Nanobody variants against a bacterial GNAT family acetyltransferase

The target is a bacterial acetyltransferase (GNAT) family protein: MIRFIQAEVKHAQPISELIQALAKKYVCPTCDESFHETLLGSMTSQSIKDYIQSGYQYHIAIDPESNIIAVIGMRDSNHLYHLFVSDDYQGQGIARKLWEMAKSASLRQTRHTHFTVNSAVNAEHVYKNFGFKRIAGVRTREGMVDVPMRLDLSENV

The starting nanobody, numbered sequentially rather than by an antibody scheme: EVQLVESGGGLVQPGRSLTLSCAASGFTLVGLGTGWYRQAPGKQRELVAAILGGRAKYADSVKGRFTISRDNAKNSIYLQMNSLRPEDTALYYCARSNDDFAPTEDDYWGQGTQVTVSS

Folding the sequences together gives this model.
């Protein structure tokens, strides 16, 4: 059975290994080559450790063999910073489960009116299914290509 | 309250060095684009150096003379300015980018610290 828990500093290395592998495969091809080293450098084990110790909140999915197979990371409680699911576990609703956990944890801490994400172009549909909408078109800056998106929680004004 | 506070400016002779500091409070600098900008009298504000995605970038006019660094434990960034020239005279600002990987001008700024390089 797949377990879902909040990550601790000891999980930084296996998180880094997972997200670097998936970013190389799925994110890097959508960006200019000049950005690849910068992107992956932000995903080292030391970087993940620093994020957790600085108040980012990571949640992970763990398979029965104790492998980390998916991760979500939130910055400032309301910005979706990382969302990655291992190839072998895609299509099982794991990303949505991680999102619902992260969203719930955020709302217990602070009354947010919105969430944000800077989506890779090939992941936009995932965030649309979570209710995010574009706030601008596809943008390219320093070789990075992304789509800024926002989820508003207030439906009645 | 989100604040960025610059310090370390002053009057120095050409060829000398200064170290600028910027302390952040109310938010973490970790994982954000951060940098130093400057504005000389009558000129537009320009990027001097930035840390974007953990990597340093520099304006051509300061490469080899200036070094940006960050201390996560102190939630601070620094600008080591060597071999100062009169053209480096400006008000220096610390800034946080709204983007993790690109500098922007629509984020948080400090009040600035004056650097004056003159004979």
């Amino acid at each position: 059975m797949i377990r879902f828990i909040q990550a601790e500093v000891k999980h930084a290395q296996p998180i880094s290994e997972l997200i670097q592998a998936l970013a190389k495969k799925y994110v890097c091809p959508t960006c200019d080559e000049s950005f690849h080293e910068t992107l992956l450098g932000s995903m080292t084990s030391q970087s993940i450790k620093d994020y957790i110790q600085s108040g980012y909140q990571y949640h992970i999915a763990i398979d029965p063999e104790s492998n980390i197979i998916a991760v979500i990371g939130m910055r400032d409680s309301n910005h979706l910073y990382h969302l990655f699911v291992s190839d072998d576990y895609q299509g099982q609703g794991i990303a949505r489960k991680l999102w619902e956990m992260a969203k719930s944890a955020s709302l217990r801490q602070t009354r947010h009116t919105h969430f944000t994400v800077n989506s890779a172009v090939n992941a936009e549909h995932v965030y649309k299914n979570f209710g995010f909408k574009r706030i601008a078109g596809v943008r390219t800056r320093e070789g990075m290509v992304d789509v800024p998106m926002r989820l508003d929680l207030s439906e009645n004004v | 309250e989100v604040q960025l506070v610059e310090s370390g400016g002053g009057l120095v002779q050409p060829g000398r060095s200064l170290t600028l500091s910027c302390a952040a409070s109310g938010f973490t600098l970790v994982g954000l684009g951060t940098g130093w900008y400057r504005q000389a009298p009558g000129k537009q504000r320009e990027l001097v150096a930035a840390i974007l995605g953990g990597r340093a970038k520099y304006a051509d006019s300061v490469k080899g003379r200036f070094t940006i660094s960050r201390d996560n434990a102190k939630n601070s960034i620094y600008l080591q300015m060597n071999s100062l020239r009169p053209e480096d005279t400006a008000l220096y600002y610390c800034a946080r980018s709204n983007d993790d990987f690109a500098p922007t001008e629509d984020d948080y700024w400090g009040q600035g610290t004056q650097v004056t390089v003159s004979s």

All structures and outcomes here are computed, not measured, and each effect comes from comparing predicted complexes.

1. L32N changes a CDR1 leucine that rests against the target's R75. The variant is predicted to bind more weakly than the starting design, which remains the parent, the design that receives the next mutation. The model cannot place this variant reliably, but a short polar amide probably covers the arginine's hydrocarbon stem less well than leucine does.

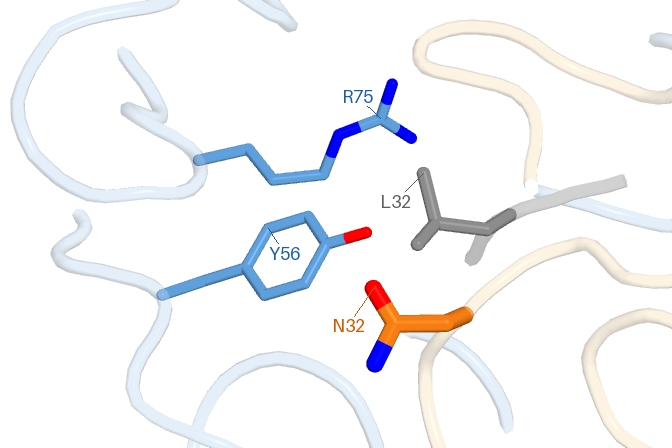
L32N near target Y56 and R75, with the old side chain in gray, the new one in orange and target residues in blue. In every panel, a dashed line is a polar contact in that particular model; the discussion ignores those that don't recur across predictions.

2. G31I puts a branched side chain on a CDR1 glycine that grazes target Y51, Y56, R75 and Y81. By the model, this variant is less likely to bind, and it is dropped. No dependable pose emerges. There may be too little room for isoleucine, or the loop may need glycine's backbone freedom.

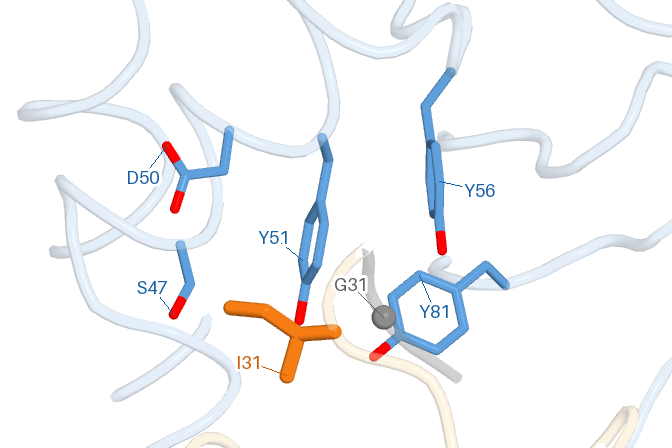
G31I among target S47, D50, Y51, Y56 and Y81.

3. P103L replaces a CDR3 proline that has no lasting contact with the target. The mutation is computed to be favorable, and the variant becomes the parent. Leucine makes no steady contact either, but binder D100 gains a hydrogen bond to target Y81. Removing proline's rigid ring may let the loop settle better.

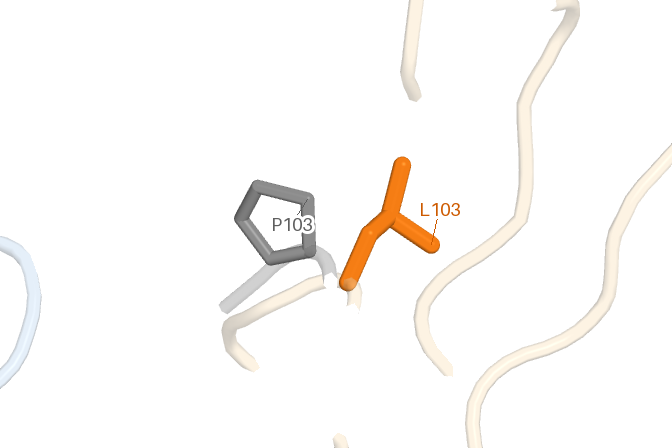
P103L, with no target residue close enough to show.

4. G31Q returns to the CDR1 glycine, whose backbone now hydrogen-bonds to target R75. Predicted binding is far weaker, so the parent stays. The complex is too uncertain to read for contacts. Since polar glutamine and nonpolar isoleucine both do poorly, size or backbone shape is a likelier cause than polarity.

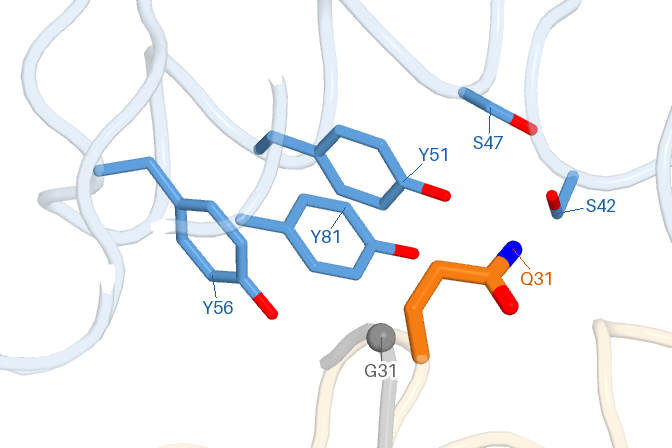
G31Q with target S42, S47, Y51, Y56 and Y81.

5. D100P removes a CDR3 aspartate that forms a salt bridge with target R75 and both touches and hydrogen-bonds to Y81. The variant is predicted to bind about as well as the parent and is not kept. Proline still lies against Y81, and the backbone of binder N98 picks up a hydrogen bond to R75, which may offset the lost charge pair.

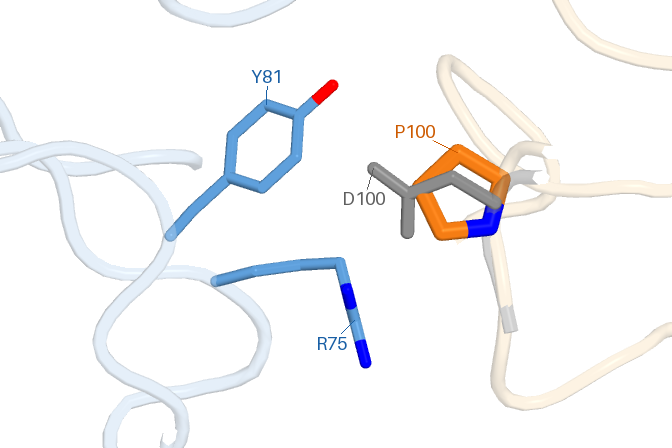
D100P beside target R75 and Y81.

6. V30Y enlarges a CDR1 valine that nestles against target D50, Y51 and S54 and makes a backbone hydrogen bond to Y56. This is computed to be strongly unfavorable, and valine stays. The model offers no trustworthy pose; plausibly the aromatic ring is too big for the space beside this target helix.

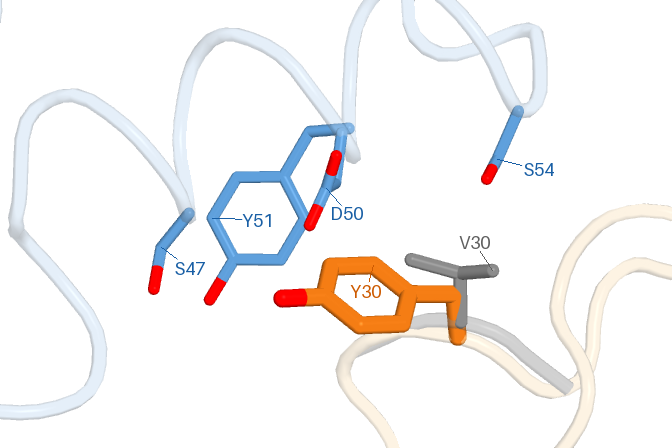
V30Y next to target S47, D50, Y51 and S54.

7. V30G strips that same valine of the side chain that meets target D50, Y51 and S54. The variant is predicted to bind more weakly and is set aside. The backbone bond to Y56 survives, but the packing goes. Binder T28 and G53 gain hydrogen bonds, while K57, N72 and R96 lose their links to target E142, D50 and D76, respectively. Taken with V30Y, this suggests that a medium-sized side chain fits best.

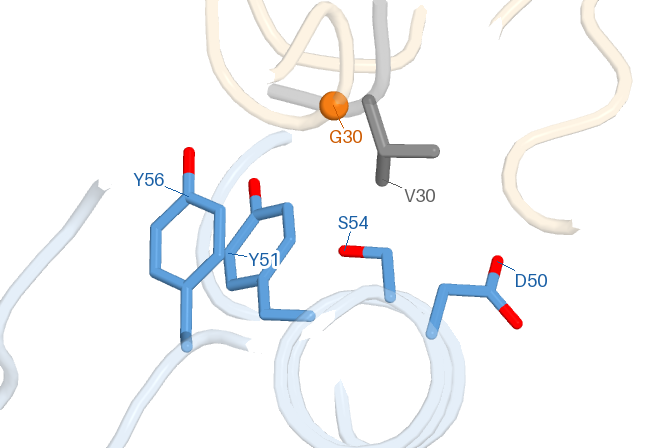
V30G with target D50, Y51, S54 and Y56.

8. N98D gives a negative charge to a CDR3 position that only brushes target R75. Predicted binding hardly changes, and the parent is retained. The aspartate skims target N118 without pairing with R75. Binder T28 gains contacts with target S54 and D76, but R96, D99 and D100 lose bonds to target D76, R139 and Y81, so gains and losses may cancel.

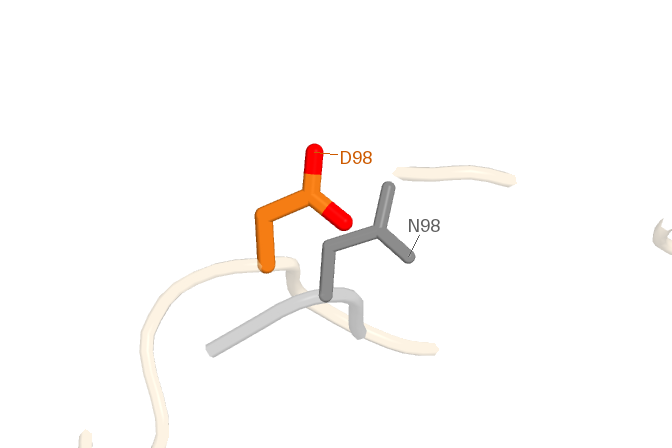
N98D, with no target residue within drawing range.

9. A102S adds a hydroxyl to a CDR3 alanine in light contact with target R141. The mutation is computed to be neutral and is not carried forward. Serine only grazes target R141 and M144, and binder N72, R96 and D99 lose polar contacts. This peripheral position seems to accept either small residue.

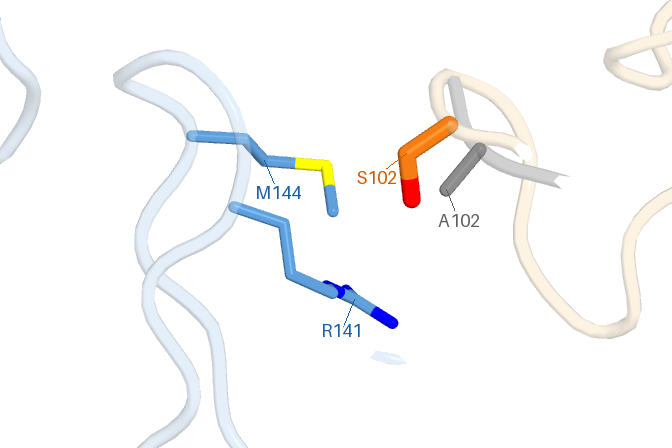
A102S near target R141 and M144.

10. D106F swaps an aspartate for phenylalanine at a CDR3 position with no stable target contact. The variant is predicted to bind more tightly and takes over as parent. Phenylalanine also stays off the target. Binder D100 moves its hydrogen bond from target Y81 to H79, and framework N72 loses its bond to target D50. An indirect effect on the loop is possible, but the contacts do not establish one.

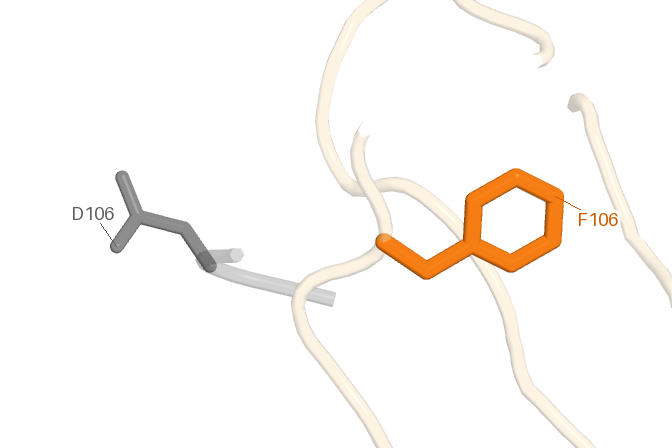
D106F, with the old binder laid onto the new pose and no target residue near enough to draw.

11. D100P is now made in a parent whose aspartate pairs with target R75, hydrogen-bonds to H79 and leans on Y81. By the model, the variant is far less likely to bind, so aspartate stays. Proline scarcely reaches R75 or Y81, although binder R55 gains a salt bridge to target E37. Unlike in variant 5, the Y81 packing fades and no substitute bond to R75 appears, which may explain why the same mutation costs more here.

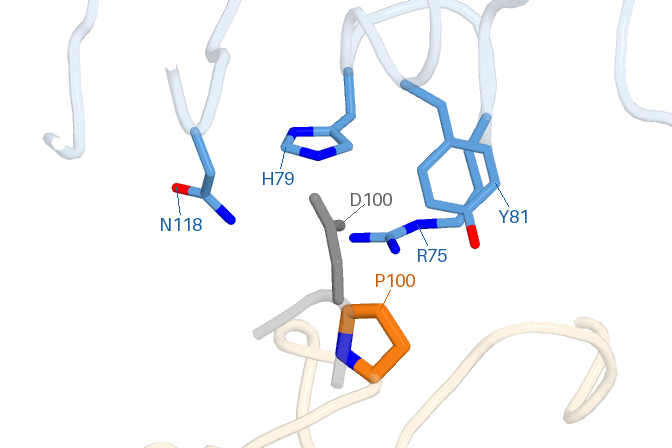
D100P with target R75, H79, Y81 and N118.

12. A56T alters a CDR2 alanine that makes no consistent contact with the target. The change is computed to be favorable and is carried forward into the parent. Threonine finds no steady partner on the target either, so the contacts leave this gain unexplained.

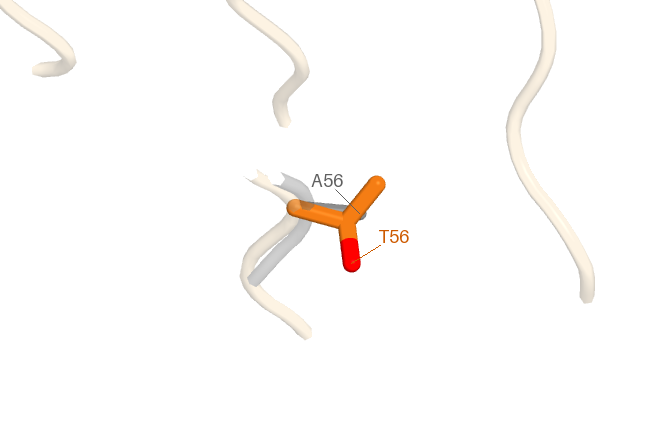
A56T, with the old binder overlaid on the new pose and no target residue close enough to appear.

13. T28H replaces a CDR1 threonine that, in this parent, sits against target D50 and Y51 and makes a backbone hydrogen bond to Y56. The model predicts much weaker binding, and the parent stands. The pose shifts, with histidine lying against target S54 and G55 and hydrogen-bonding to S54 and D76. Other contacts form too, but binder F27, V30 and R55 lose their packing against target Y56, S42 and E142. The larger ring probably displaces CDR1 at a cost that the new bonds cannot repay.

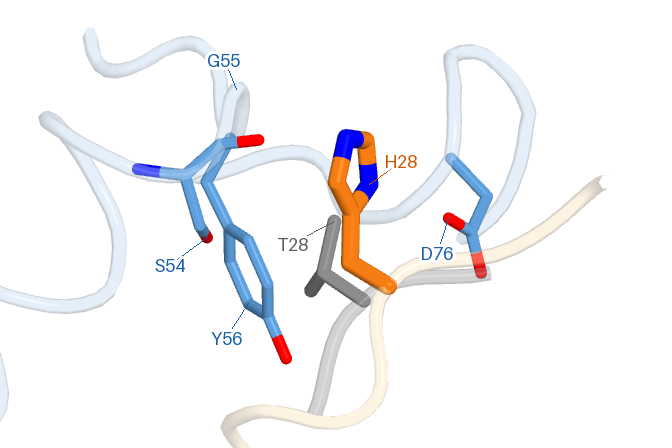
T28H with target S54, G55, Y56 and D76, the old binder laid onto the new pose.

14. L32N is repeated in the current parent, where the leucine still lies along target R75. The variant is again predicted to bind more weakly and is discarded. Asparagine touches R75 and hydrogen-bonds to it, but the binder moves. Its F27 leaves target Y56, and its T28 trades target D50 and Y51 for Y56 and D76. Leucine's nonpolar bulk may seat CDR1 better than a hydrogen bond does.

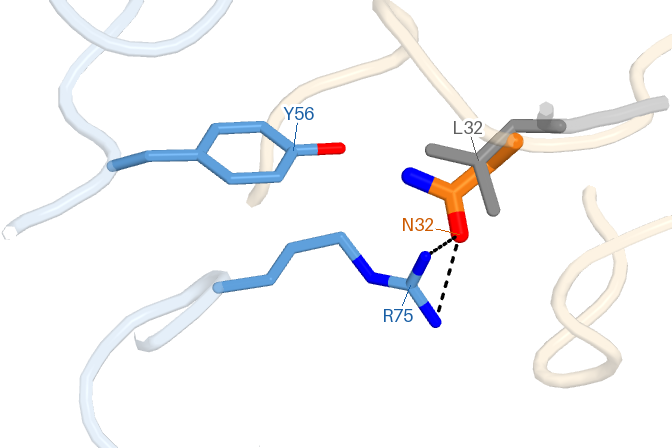
L32N beside target Y56 and R75.

15. Y108R puts arginine in place of a CDR3 tyrosine that just reaches target D76. By the model, this variant is more likely to bind, and it becomes the parent. Arginine forms a salt bridge with D76, an acid that binder R96 also engages. Turning a marginal contact into a charge pair is the likely source of the gain.

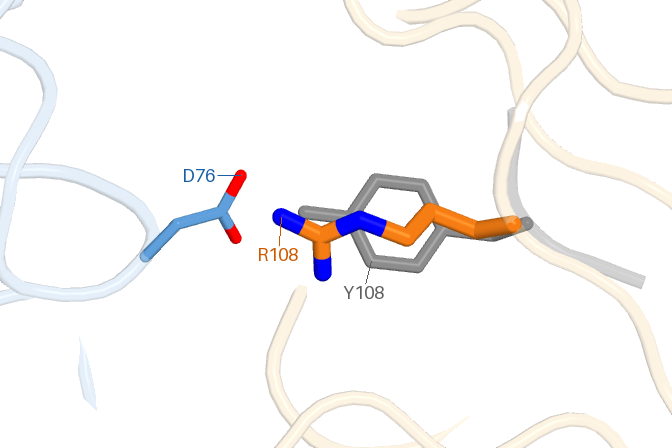
Y108R next to target D76.

The best design is variant 15, which carries A56T, P103L, D106F and Y108R. Its interface is modelled with confidence, and it is predicted to bind far more tightly than the start.

Its sequence: EVQLVESGGGLVQPGRSLTLSCAASGFTLVGLGTGWYRQAPGKQRELVAAILGGRTKYADSVKGRFTISRDNAKNSIYLQMNSLRPEDTALYYCARSNDDFALTEFDRWGQGTQVTVSS

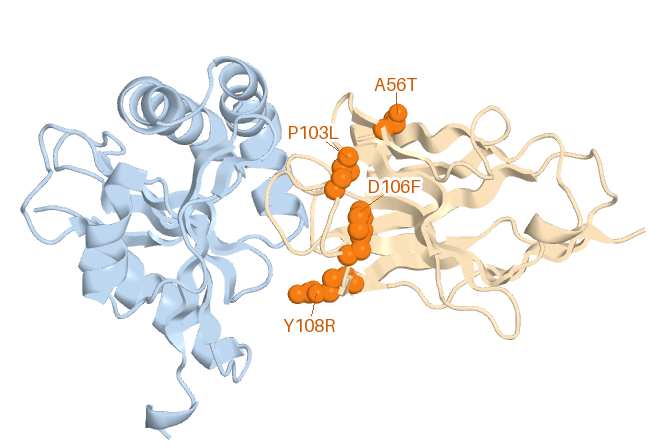
The final complex, with the target in pale blue, the binder in pale orange and side chains that differ from the start as orange spheres.

Against this target, the predictions favor a closely fitted CDR1. Binder F27 lies on target Y56, compact T28 and V30 pack around target Y51, glycine occupies position 31, and nonpolar L32 covers target R75. In CDR3 they favor complementary charges, with acidic D99 facing target R139 and R141, D100 facing R75 and H79, and basic R96 and R108 facing D76. The final model also seats binder F101 against target F35, T38, S42 and M144, and pairs CDR2's R55 with target E142. The roles of F27, R55, R96, D99 and F101 rest on contacts alone, since none is mutated.

Away from direct contact, the predictions prefer T56, L103 and F106 in the binder, for reasons that remain uncertain. They argue against histidine at 28, either a large ring or glycine at 30, bulky side chains at 31 and asparagine at 32. Proline at 100 is also best avoided, since it is neutral in one parent but strongly unfavorable in another.